# Editing a nanobody against Arabidopsis OGG1

The target was the N-glycosylase/DNA lyase OGG1 from Arabidopsis thaliana.

Target sequence: MKRPRPTSQPSISSTVKPPLSPPVTPILKQKLHRTGTPKWFPLKLTHTELTLPLTFPTGQTFRWKKTGAIQYSGTIGPHLVSLRQRPGDDAVSYCVHCSTSPKSAELALLDFLNAEISLAELWSDFSKKDPRFGELARHLRGARVLRQDPLECLIQFLCSSNNNIARITKMVDFVSSLGLHLGDIDGFEFHQFPSLDRLSRVSEEEFRKAGFGYRAKYITGTVNALQAKPGGGNEWLLSLRKVELQEAVAALCTLPGVGPKVAACIALFSLDQHSAIPVDTHVWQIATNYLLPDLAGAKLTPKLHGRVAEAFVSKYGEYAGWAQTLLFIAELPAQKTLLQSFSQPINKLDESAEVNETSCDTLKP

Starting nanobody, numbered sequentially along the chain: QVQLVESGGGLVQPGGSLRLSCAASGFTFSSYEMTWVRQAPGKGPEWIATITTAGSTMYDDSTEGRFTISRDNAKNTLYLQMTSLKPEDTALYYCARQEQYEYGDQESDDVRGPGTQVTVSS

Predicted structure:
């Protein structure tokens, strides 16, 4: 898969400076193994620990695609994997389409899924603290928080500024296309996410021509800021896993296009900051309805993000970001319609007894 | 006062074409990204396409190749040319003005029009 390049860079003798020759890429191939007929293996995650439609198409990642009725596919580093969840099966299954090795793909997948964290234990704790959470959790089991690569997460959420999931996904597809193509599944192209160096070679104008609008400046500015970090931008981002949340958020907010909500998304979804609360209009509404009723009708401001985050942590503890993620998912249109059907058990009209053409009958005249 | 008014909707047979217009007033049209969104009965809003201030376009997968977004900054008008229409394209179509930010990730409601109905039916 890797493009071979001639390797020749003349060495300068011991009496002169390092060579000035154009850089050449060494022909050191790392083979990616592509599987034509991949085998499926079980994960040690039951449906109560992972439900694919409640985890992937929910706005925490924009790089996973529904590639079948019960299947989702995406990339994790150099690995292209699919997950599926058959009705009646206890465990989620996975297969590897492309990887450096099957074992490293499995380990990367388990790490990406935060598989060491028990959702059952968290949701038991949340339900004791809030009976409303317990009600939602019964119907929305297996909504996991992913552990994404920090650079990948950061760039995805720079695309999210005043944007909808579908448009964000198209922008993220463009960014992904800058990386190494790993394969096609169900008509979708899958790429390894581009490196920071690869991103640095894309101009603001190129992003603008691709339809990013003003977000083009955020991406190029952030890439430039990360490249200027001593020790490297990826290492700087990873180091934020080891500082307190407030410090991580402050550091992230120094980057172009990163405000409190985007910083909290990156912190929660990639930096192990389990108490981070990405505050948007839906989360604000939840907070003012249940946690901070004295702020009902107030306008969400950057200062109030902290008040909302504190309210969630006070209610749900150190994993409050996981609780908030379920509450956010419950407000998505697909899940909202489903939840309303469970909370309206007897108030429905008997449609078989009313023969009105303008009621909920079909159009069949 | 900021105003967006859509027109050009109507009843059309499958495979047909329509051209929607969105007349803008009360703001500097050329300074904003503009978006078409549709909403079918019982469904949430569905993004169709966006055109940037520089004229670059982006489309949802379901409409790419069939729909074309364009703008005429001299007439303060946004367009959606629809072809190869299908029954599942039946919806209320509206245009929206995208807000822009100089810093950070702010959210705001888009300014939108009341919409124009498109019905694709035999």

All structures and changes in binding described here were computed by a model rather than measured.

## 1. Ser56 to Glu and Asp105 to Ile

Changing Ser56 to Glu in CDR2 and Asp105 to Ile in CDR3 was expected to reduce affinity, so the starting design remained the reference. Glu56 lay against target Arg208 and Lys209 without serine's hydrogen bonds to their backbone. Ile105 gave up aspartate's bonds to the target backbone at Gly259, Lys261 and Val262, which a hydrocarbon side chain cannot make, and the nanobody shifted.

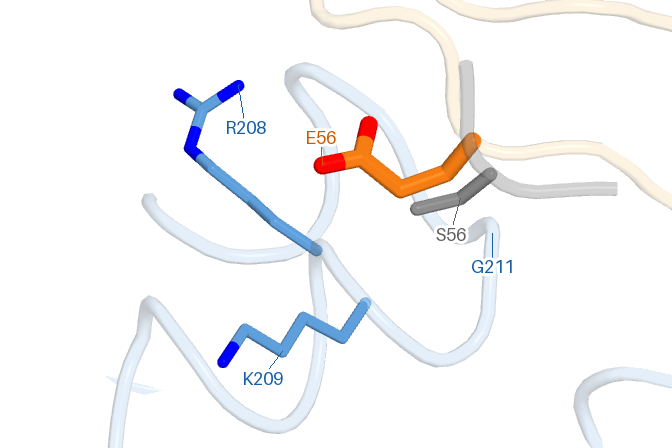
Ser56 to Glu beside target Arg208, Lys209 and Gly211, with the old side chain gray, the new one orange and target residues blue. The close-ups each come from a single predicted structure, whose polar contacts are dashed; some don't hold up in repeat predictions, and the text doesn't count them.

## 2. Thr52 to His and Met58 to Gln

With Thr52 to His and Met58 to Gln, both in CDR2, the variant scored far below the reference. Both original residues had touched target Gly211, and Met58 also lay against target Lys170 and Met171. Extra bulk or polarity may have disrupted this fit, but no reliable pose emerged.

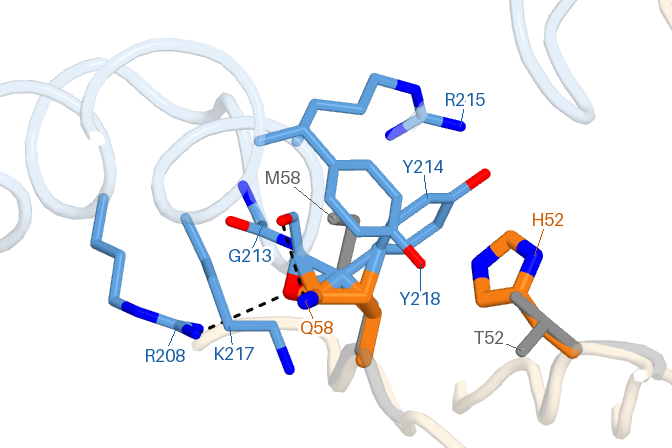
Thr52 to His and Met58 to Gln, with the old binder overlaid on the new pose near target Arg208, Tyr214 and Arg215.

## 3. Ser56 to Gln and Asp105 to His

Pairing Ser56 to Gln with Asp105 to His weakened the modelled interaction. Gln56 lost serine's hydrogen bonds and touched only target Arg208. His105 bonded to target Ser161 and the backbone from Gly257 to Gly259, but the nanobody moved and its Glu64 lost a salt bridge to target Lys170. The losses may have outweighed the new bonds.

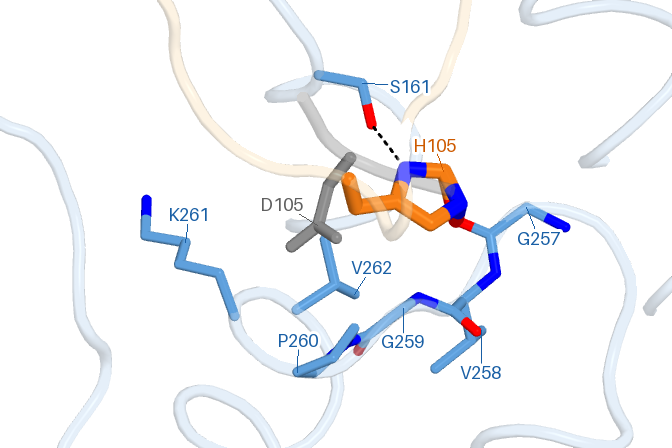
Asp105 to His near target Ser161 and the stretch from Gly257 to Val262.

## 4. Ser56 to Asp and Tyr101 to His

The variant carrying Ser56 to Asp and, in CDR3, Tyr101 to His scored slightly above the reference and replaced it. Asp56 rested against target Arg208 and Lys209, where complementary charge may have offset the loss of serine's hydrogen bonds. Tyr101's backbone had bonded to target Tyr218, whereas His101 had no consistent partner. Neither edit could be credited alone.

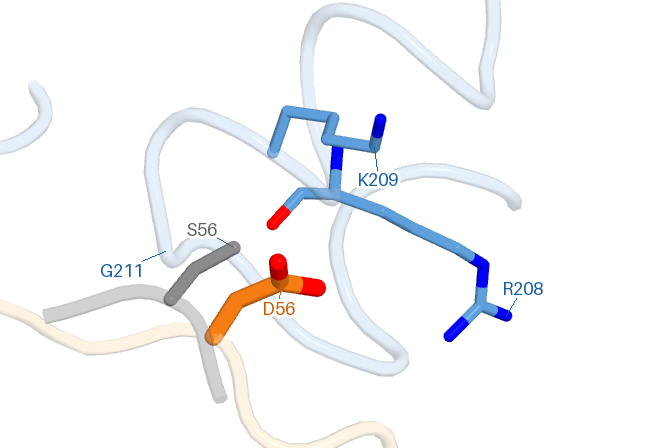
Ser56 to Asp beside target Arg208, Lys209 and Gly211.

## 5. Glu99 to Leu

Glu99 to Leu in CDR3 left predicted affinity about the same and was not kept. A hydrogen bond from this residue's backbone to target Asn162 gave way to packing against that asparagine, suggesting that glutamate's charge was dispensable.

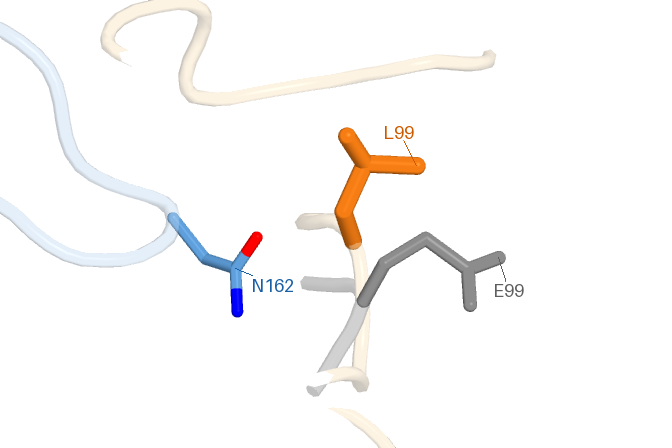
Glu99 to Leu next to target Asn162.

## 6. Met58 to Asp and Gln98 to Leu

The modelled interaction became much weaker with Met58 to Asp and the CDR3 edit Gln98 to Leu. A short, charged side chain replaced the methionine lying against target Lys170, Met171 and Gly211, while leucine could not reproduce glutamine's hydrogen bond to the backbone of target Asn162. Either could have mattered, and the new pose was too uncertain to interpret.

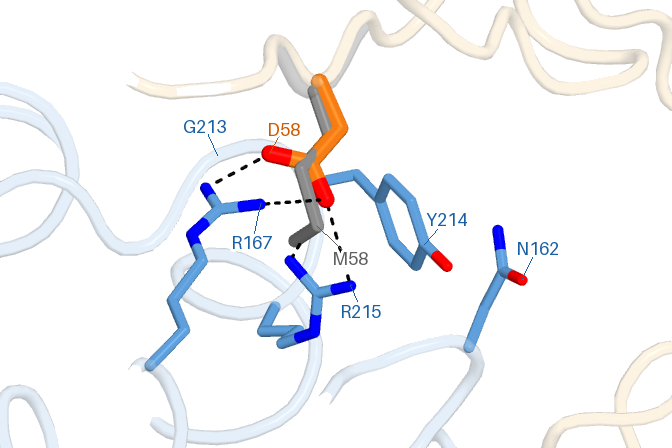
Met58 to Asp, with the old binder overlaid on the new pose near target Asn162, Arg167 and Tyr214.

## 7. Thr50 to Leu

On its own, Thr50 to Leu in CDR2 was expected to reduce affinity sharply. Thr50 had sat against target Arg167, which also contacted nanobody Glu33 and Trp47. The variant could not be placed confidently, but leucine may have been too large or too nonpolar for that shared space.

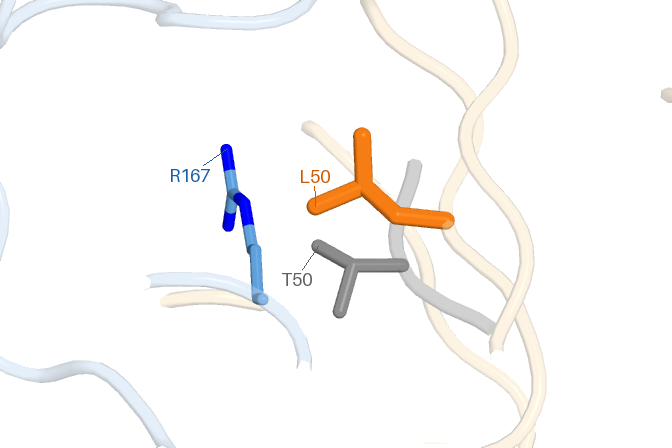
Thr50 to Leu beside target Arg167.

## 8. Thr50 to Gln and Asp56 to Ser

Combining Thr50 to Gln with Asp56 to Ser put the variant far below the reference. No dependable pose showed what became of the contacts with target Arg167, Arg208 and Lys209. Since the starting design had accommodated Ser56, Gln50 was the likelier cause. Together with the leucine result, this suggested a size limit at position 50.

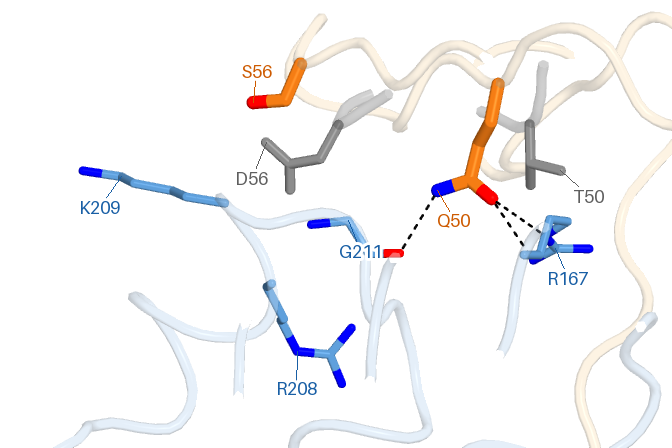
Thr50 to Gln and Asp56 to Ser with target Arg167, Arg208 and Lys209.

## 9. Glu99 to Gly and Asp109 to Phe

Two CDR3 edits, Glu99 to Gly and Asp109 to Phe, were expected to enhance affinity greatly, and both entered the reference. Asp109 had lacked a stable partner, whereas Phe109 lay against target Asn164. Gly99 only grazed target Asn162, which now bonded to the nanobody backbone at His101 instead of position 99. Glycine may have let the loop settle while the ring added contact surface, but their contributions were not separated.

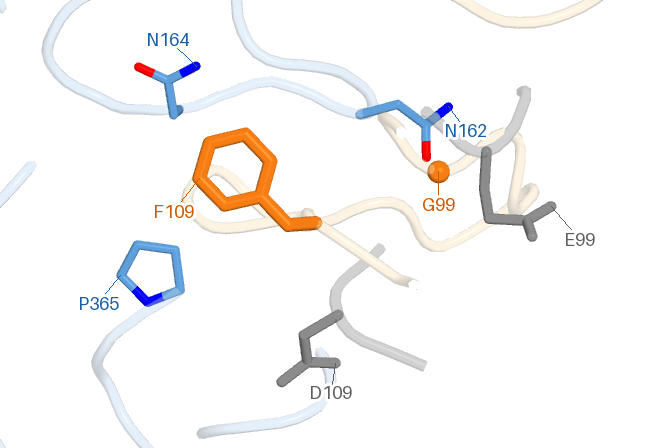
Glu99 to Gly and Asp109 to Phe near target Asn162 and Asn164.

## 10. Met58 to Trp

Met58 to Trp made the modelled interaction far weaker. Tryptophan retained methionine's partners, reached target Arg167 and bonded to the backbone of target Gly211. However, the nanobody shifted, separating its Asp56 from target Arg208 and Lys209 and its Thr52 from target Gly213. The large ring apparently gained contacts at its neighbors' expense.

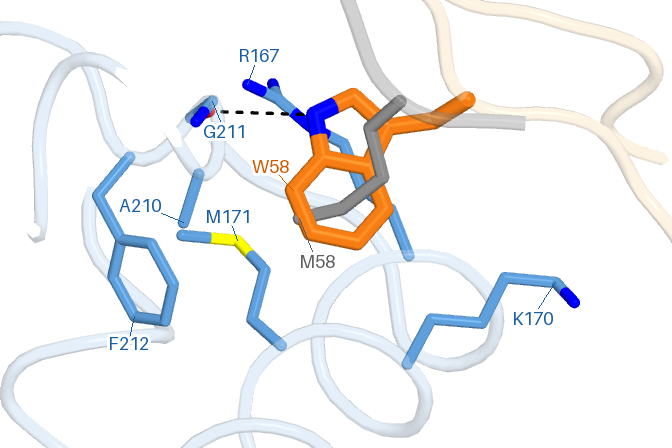
Met58 to Trp among target Arg167, Lys170, Met171 and Gly211.

## 11. Ser108 to Trp

With Ser108 to Trp in CDR3, the modelled interaction grew stronger, and this variant became the reference. Serine had only brushed target Asn162 and Asn163; tryptophan covered both and Asn164, plausibly because its broad ring suited their flat amide groups. In the adjusted pose, nanobody Tyr103 reached target Pro260, and nanobody Asp105 bonded to target Thr281 and His305. The nanobody's Phe109 lost contact with target Asn164.

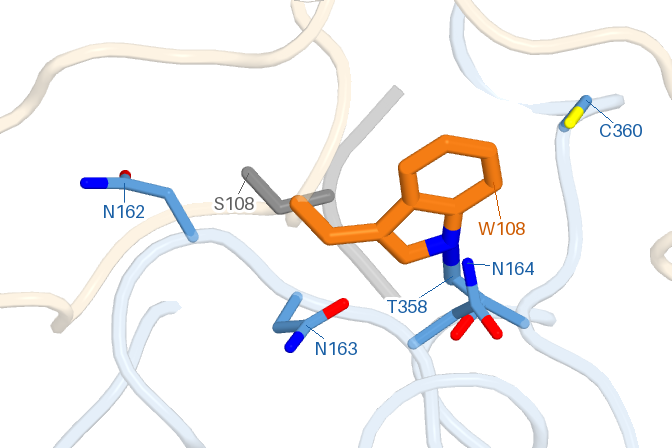
Ser108 to Trp alongside target Asn162, Asn163 and Asn164.

## 12. Gly99 to Ile

The Gly99 to Ile variant scored far below the reference. Isoleucine pressed against target Asn162, which glycine had scarcely reached, but the pose changed and nanobody Asp105 lost its bonds to target Thr281 and His305. Leucine had matched glutamate here earlier, so the penalty may have reflected isoleucine's branching near the backbone or the edited loop's need for glycine.

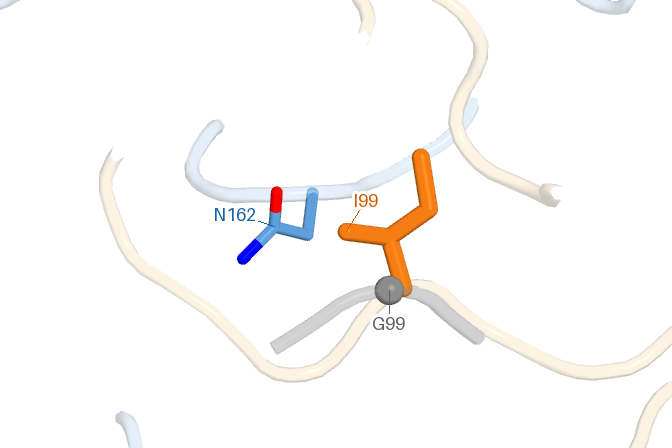
Gly99 to Ile next to target Asn162.

## 13. Gln98 to Phe and Phe109 to Trp

Predicted affinity was essentially unchanged by Gln98 to Phe with Phe109 to Trp, so the reference stood. Phe98 traded a hydrogen bond to the backbone of target Asn162 for packing against target Asn163 and Arg167. As the pose moved, previously unengaged position 109 reached target Ser352 and Asn356, with no evident net benefit.

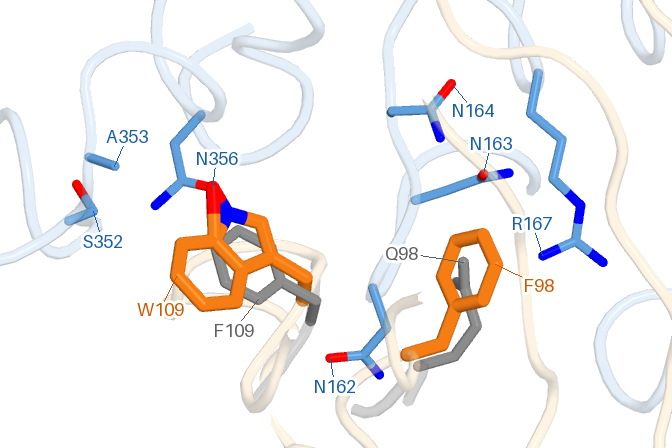
Gln98 to Phe and Phe109 to Trp with target Asn163, Arg167, Ser352 and Asn356.

## 14. Asp56 to Gln and Tyr103 to Arg

Asp56 to Gln together with Tyr103 to Arg in CDR3 was expected to reduce affinity, and neither was kept. Gln56 still touched target Arg208 and Lys209 but lacked a complementary charge. Arg103 preserved tyrosine's contacts with target Pro260 and Pro302 and added a hydrogen bond to target His305, while nanobody Thr52 parted from target Gly213. These contacts did not clearly explain the decline.

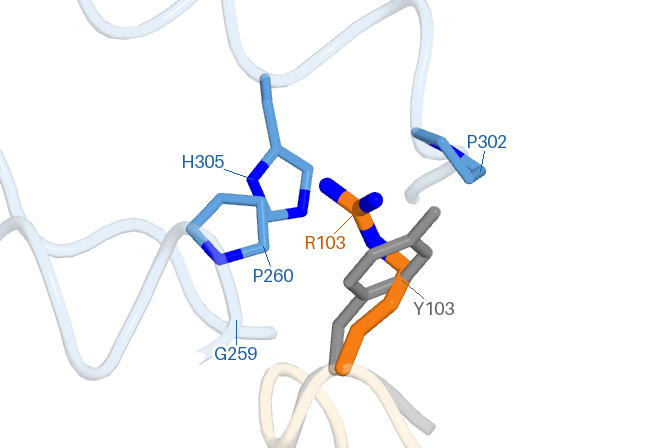
Tyr103 to Arg near target Pro260, Pro302 and His305.

## The resulting design and what the predictions favored

Variant 11 was best overall and scored far above the start, with a confidently predicted interface. It carried Ser56 to Asp, Glu99 to Gly, Tyr101 to His, Ser108 to Trp and Asp109 to Phe.

Final sequence: QVQLVESGGGLVQPGGSLRLSCAASGFTFSSYEMTWVRQAPGKGPEWIATITTAGDTMYDDSTEGRFTISRDNAKNTLYLQMTSLKPEDTALYYCARQGQHEYGDQEWFDVRGPGTQVTVSS

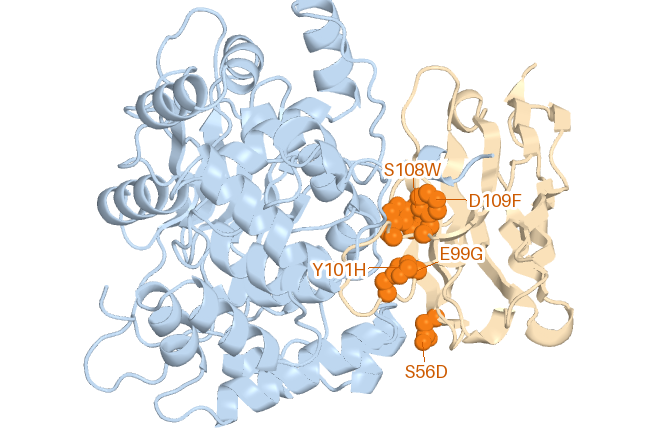
The whole final complex, with the target pale blue, the binder pale orange and side chains differing from the start as orange spheres.

The predictions favored acidic side chains facing OGG1's basic residues. Nanobody Glu33 paired with target Arg167 and Arg215, and framework Asp61 and Glu64 with target Lys170, although these positions were never varied. Nor was framework Trp47, which covered target Asn164, Ala166, Arg167 and Lys170. In CDR2, the preferred combination was small Thr50 and Thr52, flexible, nonpolar Met58 and, more tentatively, acidic Asp56.

In CDR3, the predictions favored a broad aromatic at 108 over target Asn162 to Asn164, with Gly99 and Phe109 as a pair. Nanobody Tyr103 against the target prolines and Asp105 bonded to target Thr281 and His305 extended that interface. The predictions argued against larger residues at 50, tryptophan at 58 and isoleucine at 99. Less certainly, because the edits came in pairs, they also disfavored histidine at 52, polar residues at 58 and replacing Asp105.